The target was a DUF3168 domain-containing protein from Sphingomonadales: MRAEFIETKSRPLRPRRTVADRVRDALQHLAAYQSNLLGHTETPWASITFAGSRHELRLEFCGITACKAGEEFIAALPDHEFAIPGQLVADATISAVESCYTPEPRMVVTATLLLLEDA

The starting binder was a nanobody, numbered here sequentially along its chain: QVQLVETGGGLVQPGGSLRLSCTASGFLVRTKLMNWVRQAPGKGLEWLSGIVGPGATTYYADSVKGRFTISRDNAKNTLYLQMNSLQPDDTAVYFCARLQVGEDGGPYDYWGQGTQVTVSS

A model of the two together, with the target as the first chain:
């Protein structure tokens, strides 16, 4: 069974870093800061056993140097050991790769992560 | 095809020990968060322990901390749960479990058929 969690919170004057912010930082670091973030979707989820959030990020790598970092990101993501406070990464996968060679190399990599709230 | 097979359950007296095994196929346990959960008679599922990542970082529920030890053998693609100081309220069916991103992008649970542990005098 899946559940959807909806919560409205008052915002502080200086926003604290969220789980989403930390996921973005972790993936940009793994991408050697060679990507542009095109999108980040965060969706709550629950199963019979677990609850957490699903994150989908689209990362753009433009040019020869960045595309090399993109290839390394693709290879490393599934085995990467994440250190995100309060969260366990249960699965990380490359959901899509879109490539273009002209006028110069470009790729868009979609990564999907399942995060569990640490008890 | 992902498959998980639990073995090693049985009948033990209070204070006894058992070692459970879970052999995985279709994926490598070393790269994923692998978990032990149990279901006592007439109760819901209870998460017990997890192990994740190349560094084999381990996590435990308070109810089993100090008594149970999760481990894995990556060469055999097998997850273990060493259970010591067993008590009658540890009686349950024990499952190894994992989450995976499905084709629709959502989370899916995988677990085996389970192995029965019964603690009684």
């Amino acid at each position: 069974m899946r559940a959807e969690f909806i919560e409205t919170k008052s915002r502080p004057l200086r926003p604290r870093r969220t789980v989403a912010d930390r996921v973005r930082d972790a993936l940009q670091h793994l991408a050697a800061y060679q990507s542009n973030l095109l999108g980040h979707t965060e969706t709550p989820w629950a199963s019979i056993t677990f609850a957490g959030s699903r994150h989908e990020l689209r990362l753009e790598f433009c040019g020869i140097t960045a595309c090399k970092a993109g290839e390394e990101f693709i290879a490393a993501l599934p085995d990467h050991e994440f250190a995100i406070p309060g969260q366990l990464v249960a699965d990380a996968t490359i959901s899509a790769v879109e490539s273009c060679y002209t006028p110069e190399p470009r790729m868009v990599v979609t990564a999907t992560l399942l995060l569990l709230e640490d008890a | 095809q992902v498959q998980l097979v639990e073995t090693g359950g049985g009948l033990v007296q209070p204070g006894g020990s058992l070692r459970l095994s879970c052999t995985a196929s279709g994926f490598l346990v070393r790269t994923k968060l692998m978990n032990w959960v149990r279901q006592a008679p007439g109760k819901g599922l209870e998460w017990l322990s997890g192990i994740v990542g190349p560094g084999a970082t381990t996590y435990y529920a308070d109810s089993v901390k100090g008594r149970f030890t999760i481990s894995r053998d990556n060469a055999k693609n097998t997850l273990y749960l060493q259970m010591n100081s067993l008590q009658p309220d540890d009686t349950a069916v024990y499952f190894c479990a994992r989450l995976q991103v499905g084709e629709d992008g959502g989370p899916y649970d995988y677990w085996g058929q389970g192995t029965q542990v019964t603690v009684s005098s």

Structures and binding outcomes alike are predictions from a computer model of the interface, not measurements.

## Round 1: G55→D

The binder's G55, in CDR2, only grazed target E81. With G55→D, computed binding went up sharply, and this design became the reference, the one to build on and compare against.

D55 made no lasting contact, so the gain has no direct explanation. It may reflect small adjustments elsewhere: binder L28, K32 and L33 settled against target D79, D91 and F50 respectively, while some contacts with target L88 and F50 were lost.

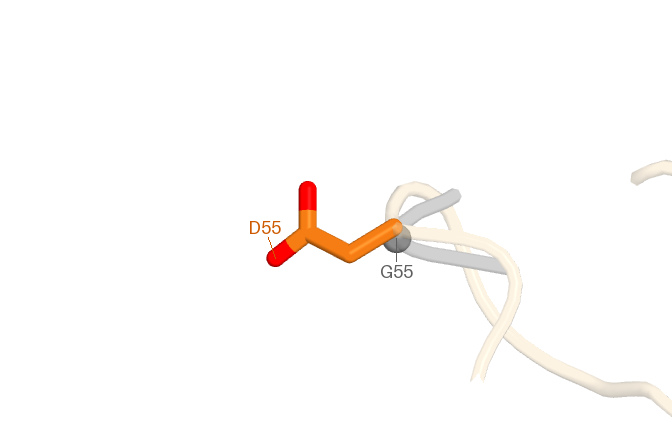
G55→D, with the old side chain gray and the new one orange; target residues, blue in other close-ups, are too distant to appear. Dashes in these pictures mark polar contacts in a single prediction; only those that persist from model to model count as bonds in the text.

## Round 2: L33→W

L33→W enlarged a CDR1 residue that rested on target F50 and A90 and shared a backbone hydrogen bond with the latter. Computed binding went down steeply. No reliable pose emerged, suggesting that tryptophan was too bulky for a spot where the two backbones meet.

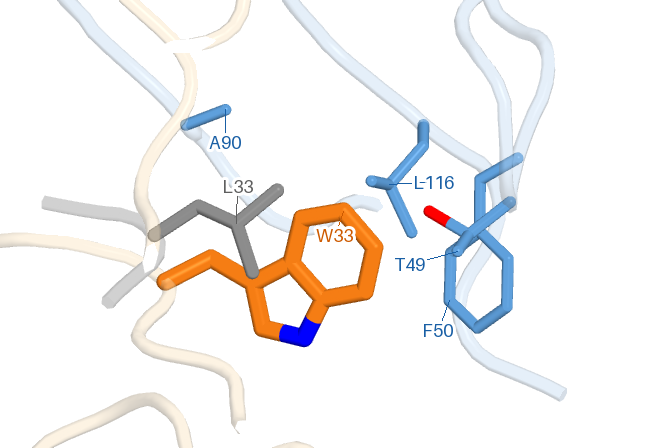
L33→W beside target T49, F50, A90 and L116.

## Round 3: G105→E

In CDR3, G105 hydrogen-bonded through its backbone to target R54. After G105→E, computed binding went down.

Glutamate might have paired with that arginine, but it found no stable partner. The backbone bond disappeared, as did the salt bridge from binder R98 to target D91. The loop may depend on glycine's flexibility here.

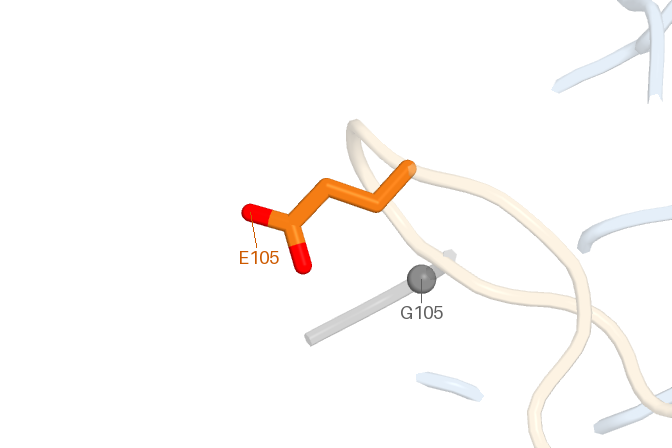
G105→E, with no target residue near enough to draw.

## Round 4: K32→I, Y59→K, G105→S

K32→I replaced a lysine that formed a salt bridge with target D91 and bonded to the backbone of target P78. Y59→K changed a ring lying on target F50, and G105→S altered the partner of target R54.

Computed binding went down a long way, leaving no dependable pose. Losing the salt bridge is a plausible cause, though any of the three could have contributed.

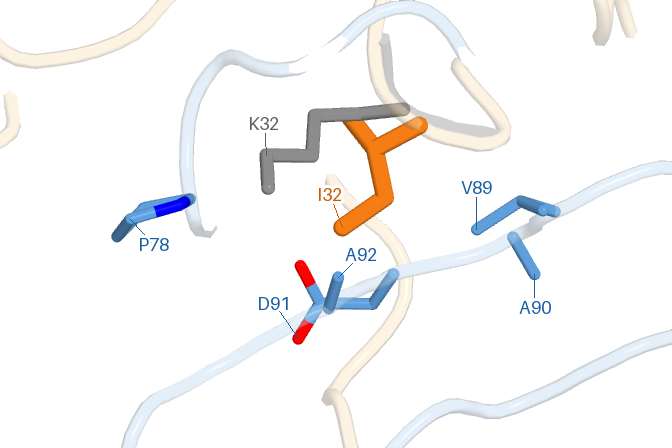
K32→I near target P78, A90, D91 and A92.

## Round 5: R30→S, Q100→E, V101→I

R30→S replaced the salt-bridge partner of target E81, and Q100→E changed a residue skimming target D91 and L114. V101→I enlarged a valine nestled among target D91, T93, T112 and L114.

Computed binding went down sharply, and the binder could not be placed with confidence. Removing a positive charge and adding a negative one probably suited this acidic surface poorly.

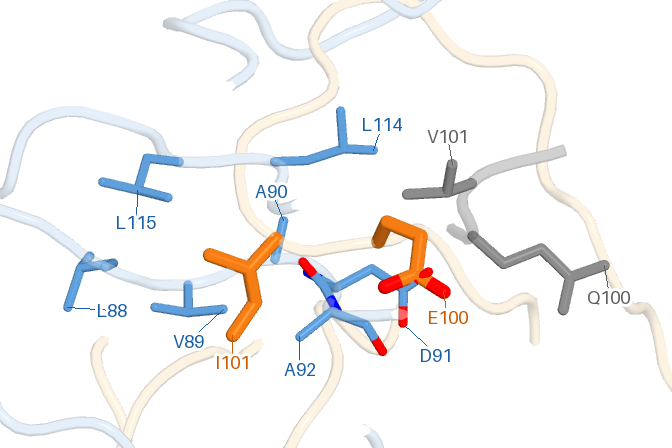
V101→I and Q100→E near target D91, A92 and L114.

## Round 6: K32→I, V101→K

K32→I again removed the lysine paired with target D91, while V101→K replaced the valine against target T112 and L114. Computed binding went down heavily, with no trustworthy pose. The lost salt bridge, the cost of burying a lysine, or both could account for it.

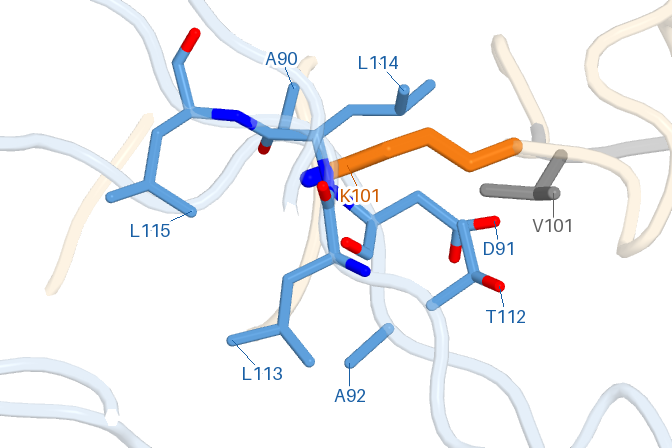
V101→K among target D91, T112, L113 and L114.

## Round 7: T31→Y, T57→V

Binder T31 leaned on target D79, and binder T57 on target L88. With T31→Y and T57→V, computed binding went down markedly.

Y31 kept its partner, but V57 had none. The pose shifted and binder R30 lost its salt bridge to target E81, perhaps because the larger ring needed room.

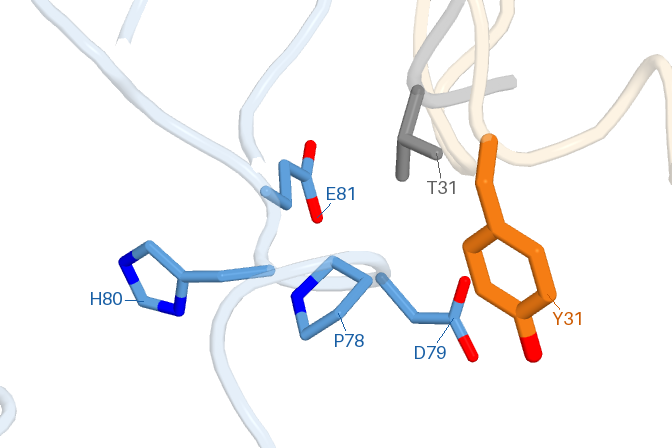
T31→Y alongside target P78, D79, H80 and E81.

## Round 8: L33→V, L99→Y, P107→G

L33→V shortened the side chain on target F50 and A90, while L99→Y and P107→G changed CDR3 residues resting on target W45. Computed binding went far down, and the pose became uncertain. Together, the mutations probably spoiled the fit against the target's aromatic rings.

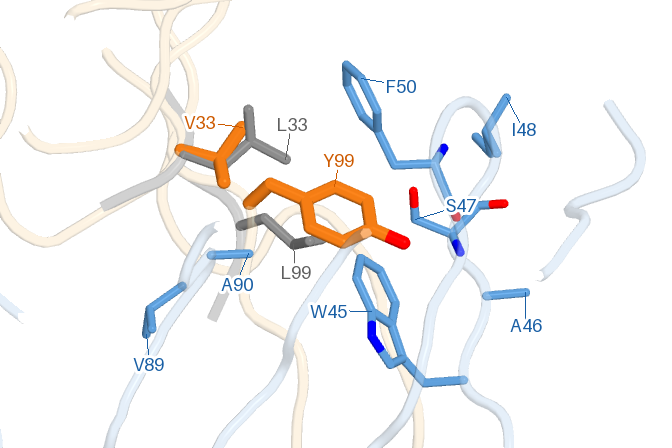
L99→Y and L33→V near target W45, F50 and A90.

## Round 9: T31→V, V101→I

T31→V removed a hydroxyl beside target D79. V101→I added a carbon to the residue lying on target D91, T93, T112 and L114. Computed binding went up, and both mutations entered the reference.

V31 now also reached target E81. I101 kept the valine's contacts, including a backbone hydrogen bond to target D91, and extended to target A92 and L113. Fuller packing against these strands likely helped, although neither mutation was tested alone.

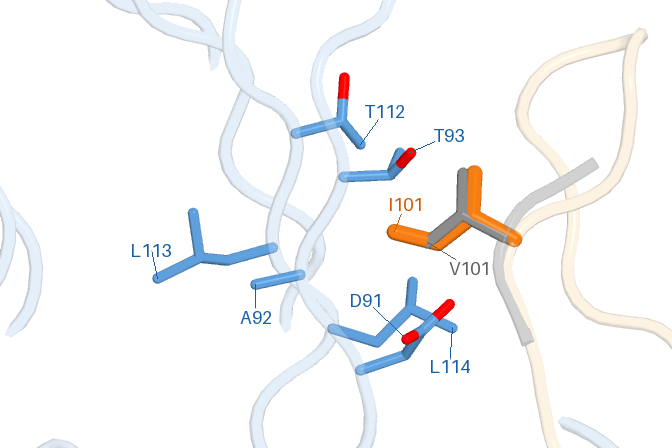
V101→I against target D91, A92, T93, T112, L113 and L114.

## Round 10: L28→T, P54→A, Y59→E

L28→T, P54→A and Y59→E changed residues touching target D79, E81 and F50, respectively. Computed binding went down substantially.

T28 scarcely reached its partner, A54 made a backbone hydrogen bond to target E81, and E59 sat near target D118. Repulsion between those last two acids may have contributed, along with the loss of binder L33's backbone bond to target A90.

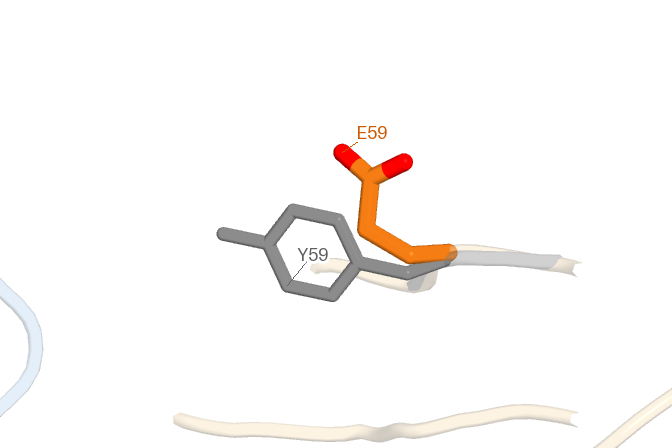
Y59→E, with no target residue within drawing range.

## Round 11: T57→Y, L99→W

T57→Y and L99→W put large rings at positions that contacted target L88 and W45, respectively. Computed binding went down steeply. No convincing pose remained to explain why, but crowding is a reasonable guess.

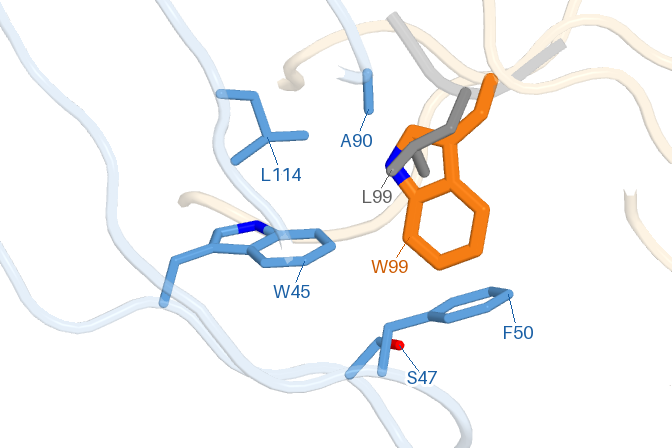
L99→W near target W45, S47, F50 and L114.

## Round 12: K32→I, N35→I, I101→L

K32→I replaced the lysine bridging to target D91, N35→I changed a residue brushing target F50, and I101→L moved the branch point of the side chain lying across the target's strands.

Computed binding went down sharply, without a reliable pose. Every design containing K32→I fared this way, which suggests the lysine mattered, though other mutations always accompanied it.

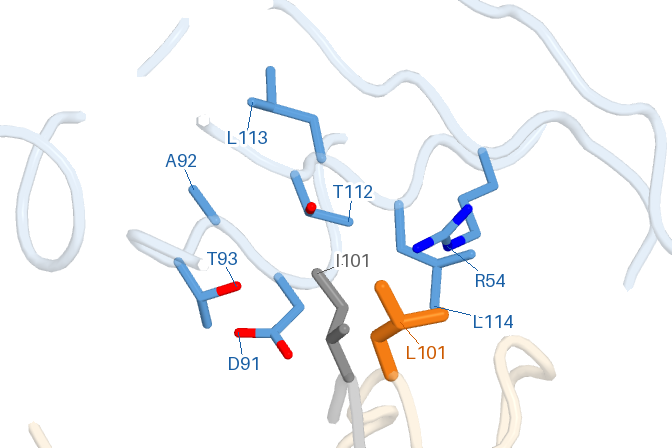
I101→L among target D91, T93, T112 and L114.

## Round 13: L28→N, V31→T, V52→I

L28→N and V31→T made the binder's contacts with target D79 more polar, and V52→I enlarged a residue on target L88. Computed binding went down.

N28 hydrogen-bonded to target D79, and I52 reached further, to target A90 and L116. However, binder position 31 lost target E81, and binder K32 and I101 fitted less closely against target D91 and A92. Those losses may have outweighed the gains.

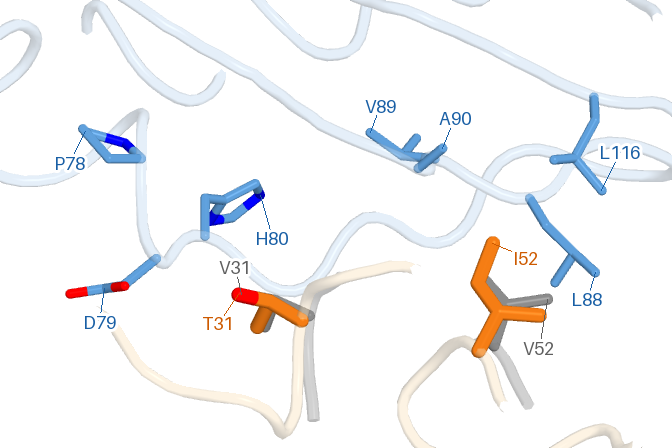
V31→T and V52→I with target D79, L88, A90 and L116.

## Round 14: L28→Y, G53→H, Y59→F

L28→Y placed a ring beside target D79, G53→H added a side chain where glycine just reached target L88, and Y59→F trimmed the tyrosine on target F50. Computed binding went down by a wide margin, with no clear pose. Histidine may not have fitted in the glycine's place, but the cause was not isolated.

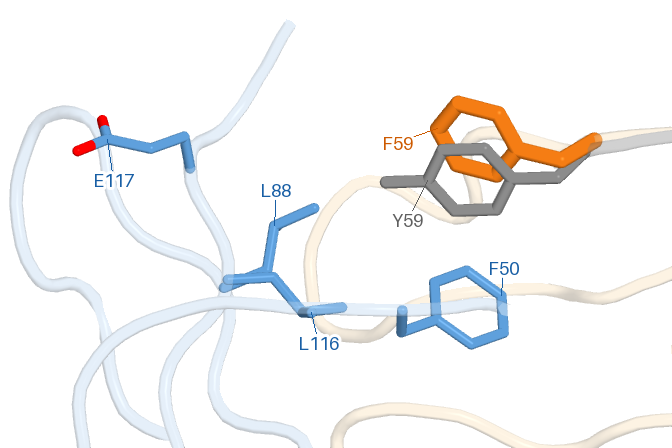
Y59→F near target F50, L88, L116 and E117.

## Round 15: Q100→D

Binder Q100 had only glancing contact with target D91 and L114. With Q100→D alone, computed binding went down sharply.

Target D91 lost both its salt bridge to binder R98 and its hydrogen bond to binder I101's backbone, and binder D109 ended up close to it. Extra negative charge probably disrupted this network, which would also fit the result with Q100→E in round 5.

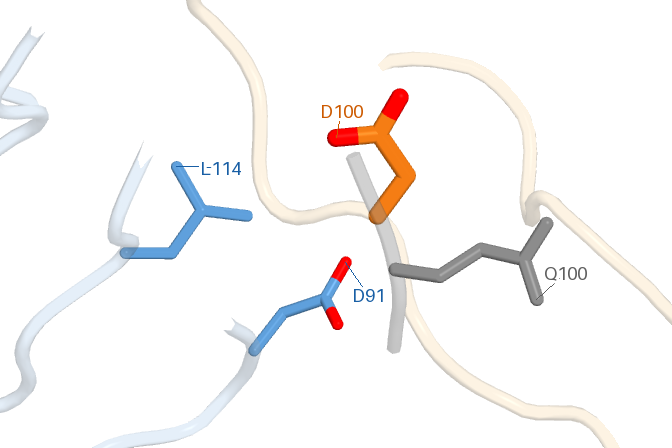
Q100→D beside target D91 and L114.

## Round 16: V31→T, Y108→T, D109→Y

V31→T restored threonine against target D79 and E81, while Y108→T and D109→Y changed CDR3 residues with no persistent target contact. Computed binding went up, and this design became the reference.

T31 kept both partners, T108 still had none, and Y109 lightly brushed target S47 and F50. These contacts explain little, though removing an acid from a loop facing target D91 may have helped.

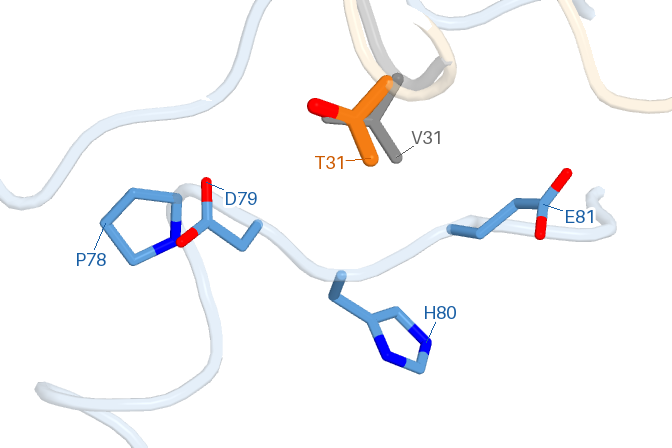
V31→T alongside target P78, D79, H80 and E81.

## Round 17: L28→R, I101→Q

L28→R brought a positive charge to the position against target D79, and I101→Q made the side chain on the target's strands polar. Computed binding went down.

R28 touched target D79 without forming a salt bridge. Q101 gained a hydrogen bond to target T112's backbone but no longer fitted against target D91, A92, T93 or L113, probably a poor trade.

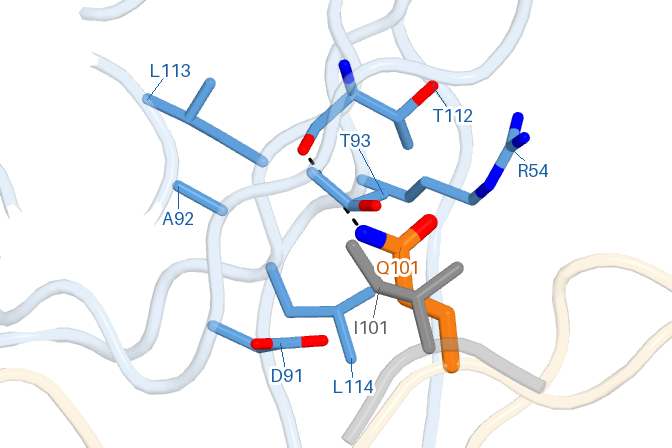
I101→Q among target D91, A92, T93, T112 and L114.

## What the predictions favor

The best design came from round 16, carrying G55→D, V101→I, Y108→T and D109→Y, with computed binding far above the start: QVQLVETGGGLVQPGGSLRLSCTASGFLVRTKLMNWVRQAPGKGLEWLSGIVGPDATTYYADSVKGRFTISRDNAKNTLYLQMNSLQPDDTAVYFCARLQIGEDGGPTYYWGQGTQVTVSS

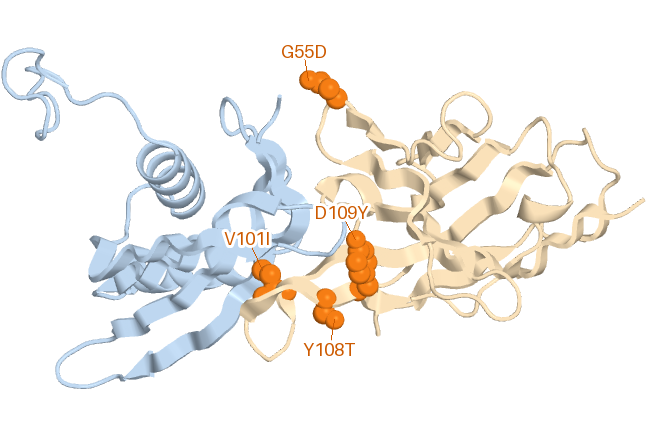
The final complex, with the target pale blue, the binder pale orange and side chains that differ from the start as orange spheres.

The predictions favor a binder that meets the target's acids with positive charge: K32 and R98 against target D91, and R30 against target E81. They also favor medium-sized hydrophobic side chains, with I101 on the strands around target T93 and L114, L33 on target F50 and A90, and L99 and P107 on target W45. Binder W47 and Y59 supply rings against target F50, while backbone hydrogen bonds from binder L33, I101 and G105 tie the loops to the target. Aspartate is favored at binder position 55, despite making no lasting contact.

They argue against acids at binder positions 100 and 105 and against tryptophan at 33. Less certainly, because these mutations came in groups, they discourage removing binder K32 or placing an acid at 59, large rings at 31 or 99, or a polar side chain at 101.